Target, Antirepressor protein C-terminal domain-containing protein: MGRRNHGDYVYTLKQAARLIGYHEHEFIDLMIERGILYQVCLTLYPKAKYLQEKLFIIMTDENQVNHSFVTDKGVNYLRDNL

Starting antibody Fv, numbered sequentially along each chain: VH: QVQLQESGPGLVKPSETLSLTCTVSGFSVSDHSWHWVRQAPGKGLEWLGVIIDNGNAFYNTPFTSRLTISVDTSKNQFSLKLSSVTAADTAVYYCARPVAYTAFHWGQGTLVTVSS VL: EIVLTQSPDFQSVTPKEKVTITCRASQSSDSSAHWYQQKPDQSPKLLIKHTSQLLSGIPSRFSGSGSGTDFTLTINSLEAEDAATYYCQQASYSPITFGQGTKLEIK

Computed backbone of the complex, before any changes:
Amino acid sequence: MGRRNHGDYVYTLKQAARLIGYHEHEFIDLMIERGILYQVCLTLYPKAKYLQEKLFIIMTDENQVNHSFVTDKGVNYLRDNL
Amino acid sequence: QVQLQESGPGLVKPSETLSLTCTVSGFSVSDHSWHWVRQAPGKGLEWLGVIIDNGNAFYNTPFTSRLTISVDTSKNQFSLKLSSVTAADTAVYYCARPVAYTAFHWGQGTLVTVSS
Amino acid sequence: EIVLTQSPDFQSVTPKEKVTITCRASQSSDSSAHWYQQKPDQSPKLLIKHTSQLLSGIPSRFSGSGSGTDFTLTINSLEAEDAATYYCQQASYSPITFGQGTKLEIK
Repeated sequence: MGRRNHGDYVYTLKQAARLIGYHEHEFIDLMIERGILYQVCLTLYPKAKYLQEKLFIIMTDENQVNHSFVTDKGVNYLRDNL
Repeated sequence: QVQLQESGPGLVKPSETLSLTCTVSGFSVSDHSWHWVRQAPGKGLEWLGVIIDNGNAFYNTPFTSRLTISVDTSKNQFSLKLSSVTAADTAVYYCARPVAYTAFHWGQGTLVTVSS
Repeated sequence: EIVLTQSPDFQSVTPKEKVTITCRASQSSDSSAHWYQQKPDQSPKLLIKHTSQLLSGIPSRFSGSGSGTDFTLTINSLEAEDAATYYCQQASYSPITFGQGTKLEIK
């Protein structure tokens, strides 16, 4: 289930994996291997170019923890390029 | 094939700066995040920090005042400097990159001994 | 911090025997354990990710299982080249932590 953001939907990494047809671990591992996401301890961040191209957005929760979400554009890109 | 090779002095005097370099082959150092991890003799592995593609570095909390990680794209290398070392900093130091979520491919490791 | 305790610390094993190494976490884990092999004078090598997923190129005699606090690495028919130290890793809680290692030798 996606989340609305300014009239567009955004998806967690788990939701995006499901929409594209990957198991969650497979999706995340592949994105790390291909340098799409980088890892700081347990937190995953998209490479700056993919943020600039609006394939992902970062949202901060109430505990100051950052979370990466995939946009509709990001889902389409990843479906075609993974 | 990706290879990670640590280099640097094996002996460092107390209060001085430990300096290590990791040479990357098979990938561009600009294309991934790069980590330093250490293991004291007979103890567990300890994550030190990471440098990412834009040159920003993030450090484990105990090391924020003493640790610097940097990258040299022209030599395809990244480096660690740990200041004000003591005997507690004696360890095998590894450079590493993620190959899956929280799982790493490791360099060969280099022992650094802090001793007078 | 999560402490991982491996068992045994050391084992001398006859070739072709089945070997089981256990890794017990001090708190229950909802996520995976990873397993590494380190041969003398070599770096750690990832064998198994996410508890049971064998990496490409790793012999099928290796397998992993477990959940909660208890994880196992199994070598079904030990070969001489498997003499090494084996480490488990947890990744459910920060900081990432590793077991103390299990050294296997060949009789």

All structures and effects on binding below are a prediction model's best guesses, not measurements.

## Step 1

Q: What happens on changing heavy-chain Asp53 to Glu in CDR-H2 and Thr102 to Pro in CDR-H3?

A: Predicted binding is reduced, so the starting design remains the incumbent. Asp53 only grazed the target, while the Thr102 backbone hydrogen-bonded to target Gln39. Proline is rigid and lacks a backbone NH, so it may disturb that bond, but the variant has no reliable pose to check.

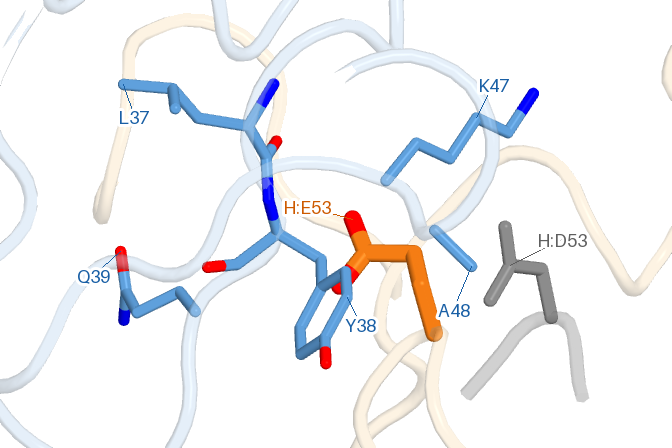
Heavy-chain Asp53 to Glu, overlaid on the earlier pose, with the old side chain gray, the new orange, and target Tyr38, Lys47 and Ala48 blue. Throughout, dashed lines are the polar contacts of just the one model drawn; a bond that most other predictions lack is treated as absent in the text.

## Step 2

Q: What about light-chain Ser32 to Asn in CDR-L1 and Ala91 to Arg in CDR-L3?

A: The pair is predicted to impair binding. Ser32 had no consistent contact, and Ala91 brushed target Leu42. A long, charged arginine may suit that hydrophobic neighbor poorly, though the new pose is uncertain.

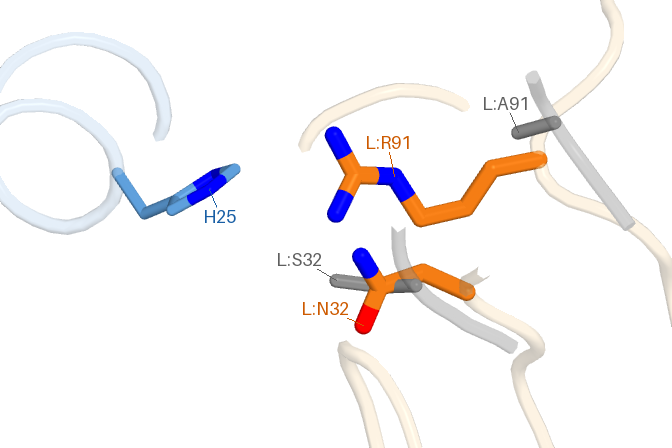
Light-chain Ser32 to Asn and Ala91 to Arg, with target His25.

## Step 3

Q: How do heavy-chain Tyr101 to Ser in CDR-H3 and light-chain Pro95 to Ser in CDR-L3 fare?

A: Predicted binding is greatly improved, and both enter the incumbent. Tyr101 lay against target Ile28, Ile32, Leu42 and Leu44, whereas Ser101 only skims the surface. Light-chain Ser95 brushes target Cys41, where proline made no steady contact.

Heavy-chain His32, His35 and Asp53 gain hydrogen bonds to the target backbone at Ile32, Gln39 and Ala48, respectively. Removing the bulky ring may let these residues settle closer, although freeing CDR-L3 of its proline could also contribute.

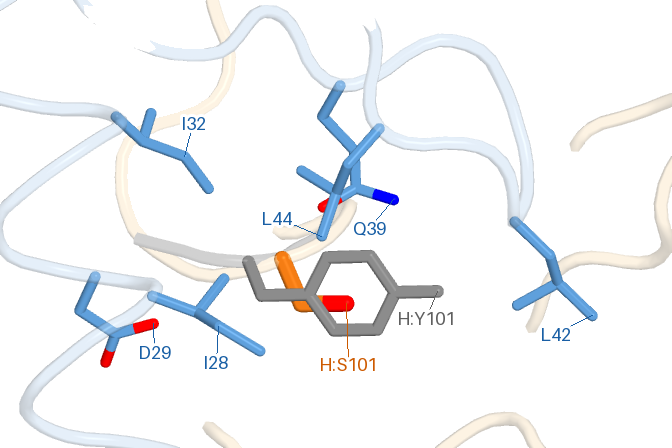
Heavy-chain Tyr101 to Ser, with target Ile28, Ile32, Leu42 and Leu44.

## Step 4

Q: What follows from heavy-chain His32 to Phe in CDR-H1, with Ala100 to Ser and Thr102 to Ser in CDR-H3?

A: They are predicted to diminish binding sharply. Phe32 still rests against target Glu33, but its ring cannot reproduce histidine's hydrogen bond to the target Ile32 backbone. That loss may outweigh the serines' contacts with target Asp29 and Gln39.

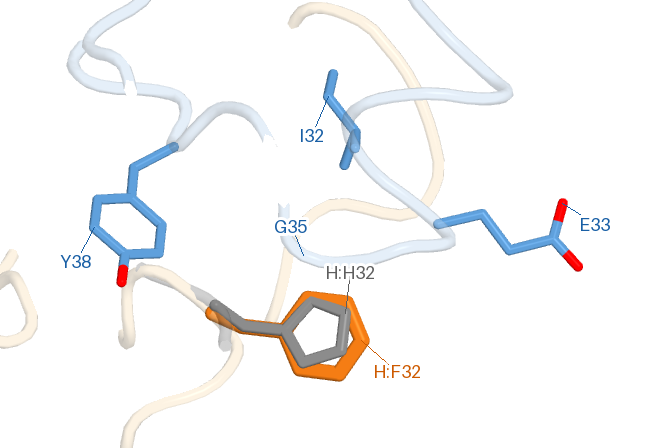
Heavy-chain His32 to Phe, with target Ile32 and Glu33.

## Step 5

Q: What about heavy-chain Ser101 to Leu and Thr102 to Ser, plus light-chain Ser95 to Phe?

A: Predicted binding is essentially unchanged, and the incumbent stays. Leu101 meets target Ile28 and Ile32, Ser102 hydrogen-bonds to target Gln39, and Phe95 rests on target Cys41. However, heavy-chain Ser30, His32 and Ser33 lose hydrogen bonds, which may cancel the added hydrophobic packing.

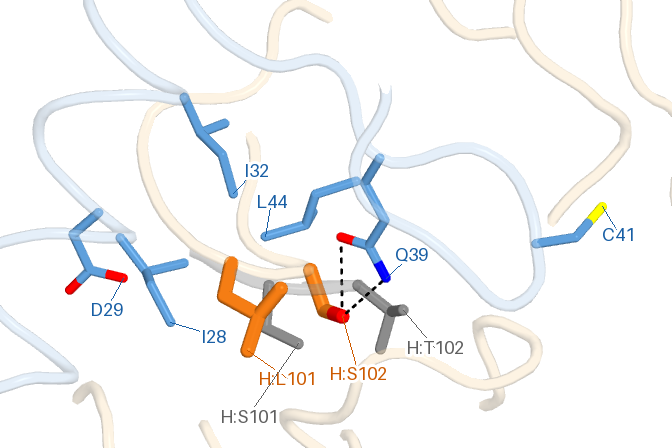
Heavy-chain Ser101 to Leu and Thr102 to Ser, with target Ile28, Ile32 and Gln39.

## Step 6

Q: What do light-chain Lys49 to Asp in the framework and Ile96 to Leu in CDR-L3 do?

A: They are predicted to be very harmful. Lys49 formed a salt bridge with target Asp29, and aspartate puts two negative charges together, making repulsion a likely cause. Leu96 also loosens isoleucine's contact with target Cys41.

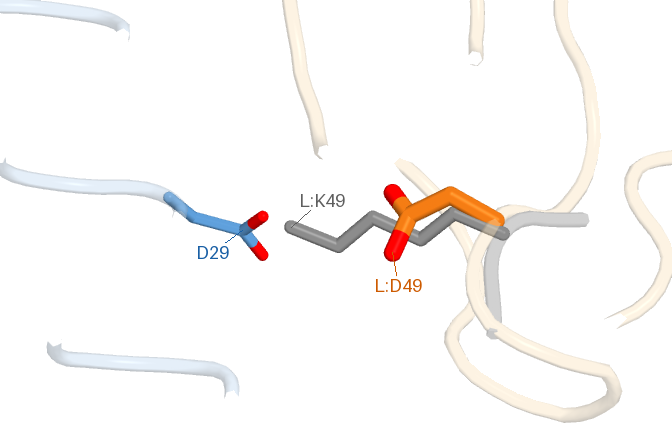
Light-chain Lys49 to Asp, with target Asp29.

## Step 7

Q: How do heavy-chain Ala100 to Tyr and light-chain Tyr93 to Gln, in CDR-L3, fare?

A: Predicted binding is greatly reduced. Ala100 grazed target Asp29 and Ile32, but the larger tyrosine finds no steady partner. Gln93 trades packing on target Leu42 and His67 for a hydrogen bond to target Thr43. The salt bridge from heavy-chain Asp31 to target Lys47 also disappears; either replacement could be responsible.

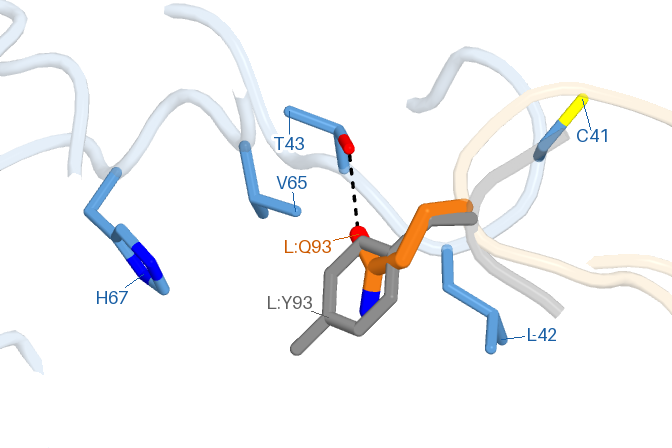
Light-chain Tyr93 to Gln, with target Leu42, Thr43, Val65 and His67.

## Step 8

Q: What comes of heavy-chain His32 to Lys with light-chain Ile96 to Trp?

A: The combination is predicted to impair binding. Lys32 bonds to the target backbone at Glu33 instead of Ile32, and Trp96 reaches target Gln39 as well as Cys41. Heavy-chain Ser33 and His35 lose their bonds to the Gln39 backbone, suggesting that the larger side chains shift the fit.

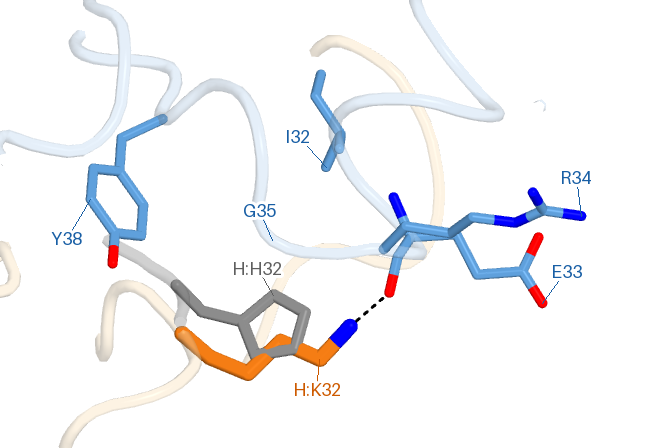
Heavy-chain His32 to Lys, with target Ile32 and Glu33.

## Step 9

Q: What about heavy-chain Val50 to Tyr in CDR-H2, plus light-chain Tyr93 to His and Ile96 to Leu?

A: Predicted binding falls steeply. Val50 sat against target Val40, Tyr93 against target Leu42, Val65 and His67, and Ile96 against target Cys41. Reshaping all three may spoil this largely hydrophobic fit, but the variant cannot be placed reliably.

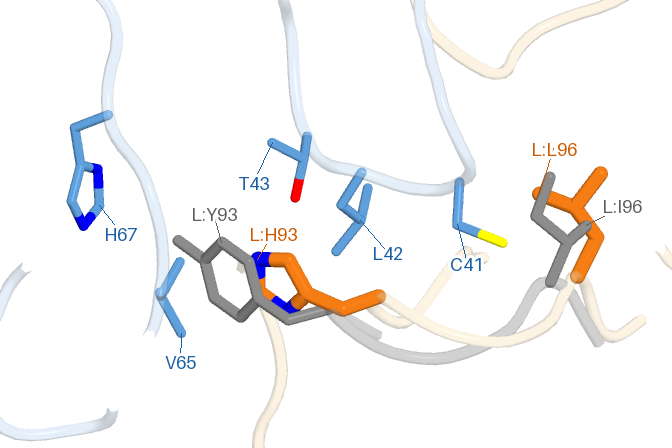
Light-chain Tyr93 to His and Ile96 to Leu, with target Cys41, Leu42 and Val65.

## Step 10

Q: What happens with heavy-chain Ser33 to Leu in CDR-H1 and light-chain His50 to Gly in CDR-L2?

A: They are predicted to diminish binding greatly. Leu33 still touches target Tyr38 but has no hydroxyl to bond to the target Gln39 backbone. Glycine gives up histidine's packing on target His25 and Asp29 and its hydrogen bond to the latter. Both losses plausibly matter.

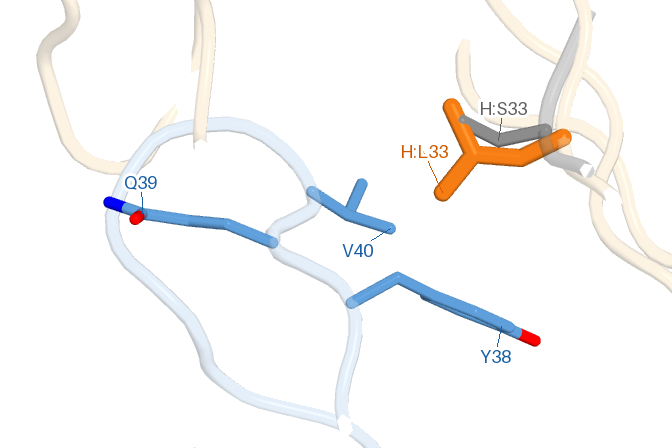
Heavy-chain Ser33 to Leu, with the old binder overlaid on the new pose beside target Tyr38, Gln39 and Val40.

## Step 11

Q: How do heavy-chain Ser33 to Pro and Ile52 to Thr, in CDR-H1 and CDR-H2, fare with light-chain Tyr93 to Gln?

A: The set is predicted to be very harmful. Both heavy-chain positions stay against target Tyr38, and Gln93 bonds to target Thr43. Yet heavy-chain positions 30, 32 and 33 lose hydrogen bonds and Asp31 its salt bridge, perhaps because proline distorts CDR-H1.

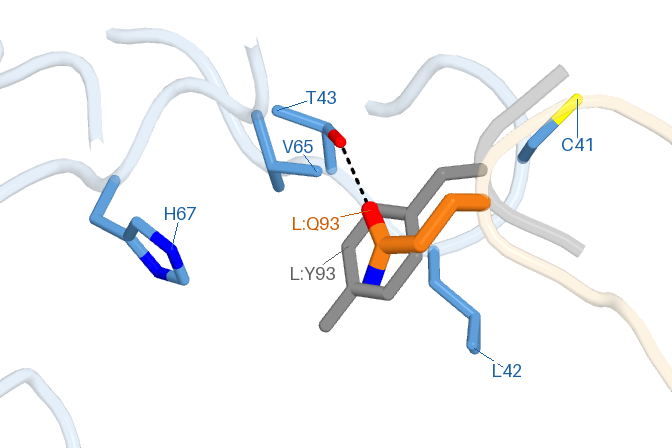
Light-chain Tyr93 to Gln, with target Leu42, Thr43 and Val65.

## Step 12

Q: What do light-chain Ser92 to Tyr and Tyr93 to Arg do in CDR-L3?

A: Predicted binding is reduced. Position 92 loses its backbone-to-backbone hydrogen bond with target Leu42, and Arg93 keeps only target Val65 among tyrosine's partners. The loop probably lies less snugly along the target.

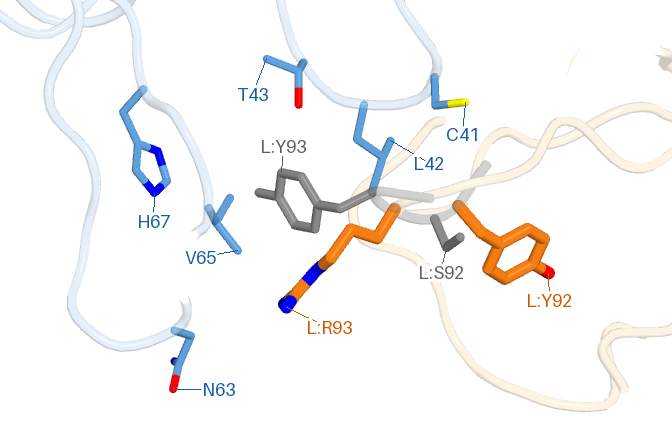
Light-chain Ser92 to Tyr and Tyr93 to Arg, with target Leu42, Val65 and His67.

## Step 13

Q: What comes of pairing heavy-chain Asp53 to Glu with light-chain Tyr93 to Gln?

A: The pair is predicted to boost binding and joins the incumbent. Gln93 keeps the packing on target Leu42 and Val65 while its amide bonds to target Thr43. Glu53 gives up hydrogen bonds to target Tyr38 and Ala48, but heavy-chain Ser101 and Thr102 gain bonds to target Gln39, which may compensate. Both replacements appeared in earlier losing sets, so their companions seem to matter.

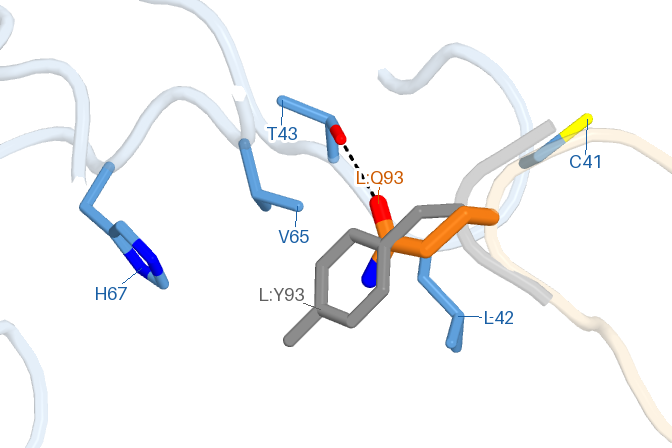
Light-chain Tyr93 to Gln, with target Leu42, Thr43 and Val65.

## Step 14

Q: What about heavy-chain Thr102 to Pro with light-chain Gln93 to Ser?

A: Predicted binding is greatly reduced. No dependable pose emerges, but serine may be too short to reach target Thr43 and Val65, and proline again threatens the backbone bond to target Gln39.

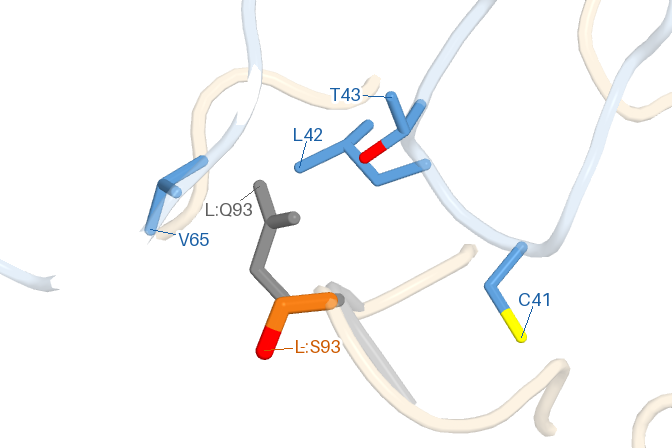
Light-chain Gln93 to Ser, with target Leu42, Thr43 and Val65.

## Step 15

Q: How do heavy-chain Glu53 to Tyr and light-chain His50 to Asn fare?

A: They are predicted to impair binding severely. Glu53 only brushed target Lys47, whereas His50 engaged target His25 and Asp29. Asparagine may not match the ring's packing, or tyrosine may crowd its site; the pose is too uncertain to tell.

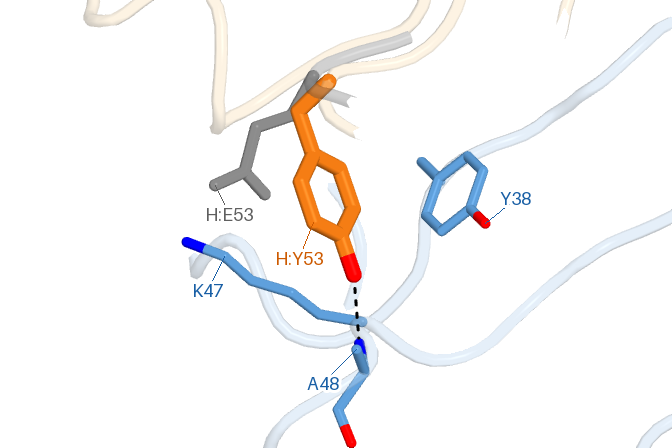
Heavy-chain Glu53 to Tyr, with target Tyr38, Lys47 and Ala48.

## Step 16

Q: What follows from heavy-chain Ser30 to Asp in CDR-H1 and light-chain Ser94 to Asn in CDR-L3?

A: The pair is predicted to be harmless, but is not kept. Ser30 grazed target Lys47, and Asp30 bonds to it through the backbone without forming a salt bridge. Position 94 skims target Cys41 either way, so both sites appear peripheral.

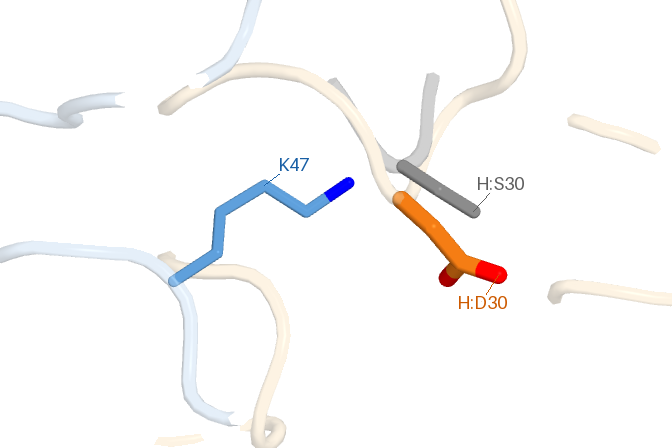
Heavy-chain Ser30 to Asp, with target Lys47.

## Step 17

Q: What happens with heavy-chain Ile52 to Ala in CDR-H2 and Pro98 to Leu in CDR-H3, plus light-chain Asp30 to Ser in CDR-L1?

A: Predicted binding is improved, and all three enter the incumbent. Ala52 still contacts target Tyr38, and its smaller size may help neighboring Glu53 pack against target Lys47. Leu98 rests on target Gln39, where proline merely grazed target Ile32, and Ser30 gains a light touch on target Leu42. No single replacement can take the credit.

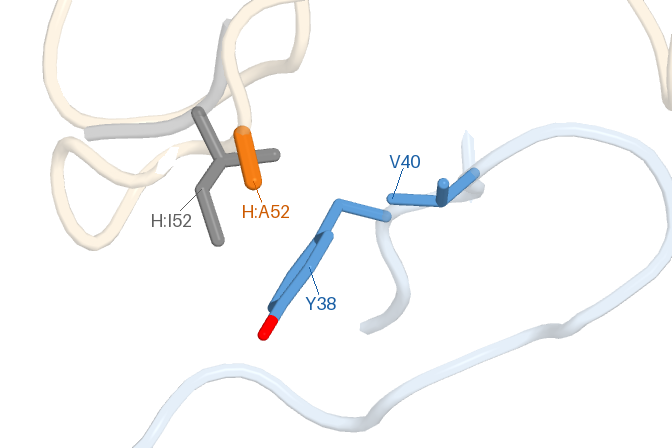
Heavy-chain Ile52 to Ala, with target Tyr38 and Val40.

## Step 18

Q: What about heavy-chain Glu53 to Asp and Ser101 to Tyr, with light-chain Ser94 to Asn?

A: They are predicted to diminish binding greatly. Asp53 loses packing on target Tyr38, while Asn94 changes little. Tyr101 regains its broad hydrophobic contacts, but heavy-chain Ser33 and light-chain Ser92 lose their bonds to the target backbone. As in step 3, the ring may make its own contacts at the expense of other loops.

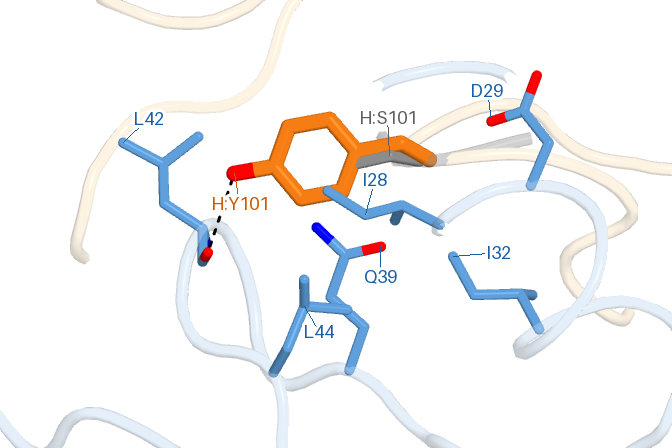
Heavy-chain Ser101 to Tyr, with target Ile28, Ile32, Gln39 and Leu42.

## What the predictions favor

The best design carries the replacements from steps 3, 13 and 17, with a confidently modelled interface and predicted binding greatly improved over the start: VH: QVQLQESGPGLVKPSETLSLTCTVSGFSVSDHSWHWVRQAPGKGLEWLGVIAENGNAFYNTPFTSRLTISVDTSKNQFSLKLSSVTAADTAVYYCARLVASTAFHWGQGTLVTVSS VL: EIVLTQSPDFQSVTPKEKVTITCRASQSSSSSAHWYQQKPDQSPKLLIKHTSQLLSGIPSRFSGSGSGTDFTLTINSLEAEDAATYYCQQASQSSITFGQGTKLEIK

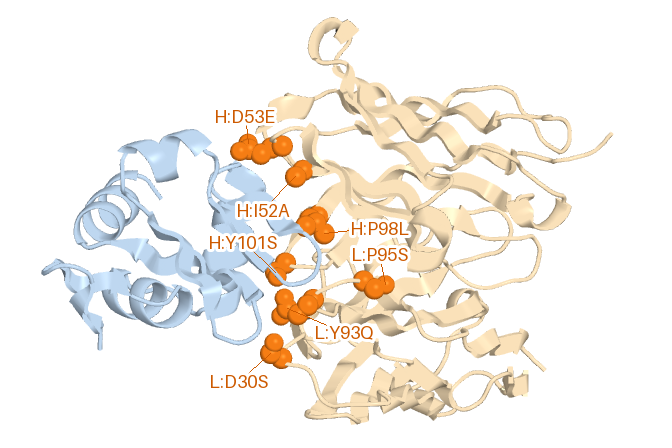
The final complex, with the target pale blue, the binder pale orange and side chains that differ from the start as orange spheres.

Because replacements came in groups, preferences at single positions are inferences. The predictions favor compact polar residues that bond to the target backbone: heavy-chain His32 to target Ile32, heavy-chain Ser33 to target Gln39, and light-chain Ser92, through its own backbone, to target Leu42. They also favor complementary partners for charges, with light-chain Lys49 and His50 at target Asp29, and heavy-chain Asp31 at target Lys47.

Around target Gln39, the favored heavy-chain set is Leu98, Ser101 and Thr102, although leucine at 101 and serine at 102 are tolerated in one combination. Heavy-chain Ala52 and Glu53 suit target Tyr38, and heavy-chain Phe58 covers target Val40. Light-chain Gln93 offers both packing and a hydrogen bond to target Thr43.

The predictions disfavor sets with an acid at light-chain 49, loss of light-chain His50, proline at heavy-chain 33 or 102, or tyrosine at heavy-chain 50, 53, 100 or 101. Extra packing does not appear to pay when it costs the surrounding hydrogen bonds.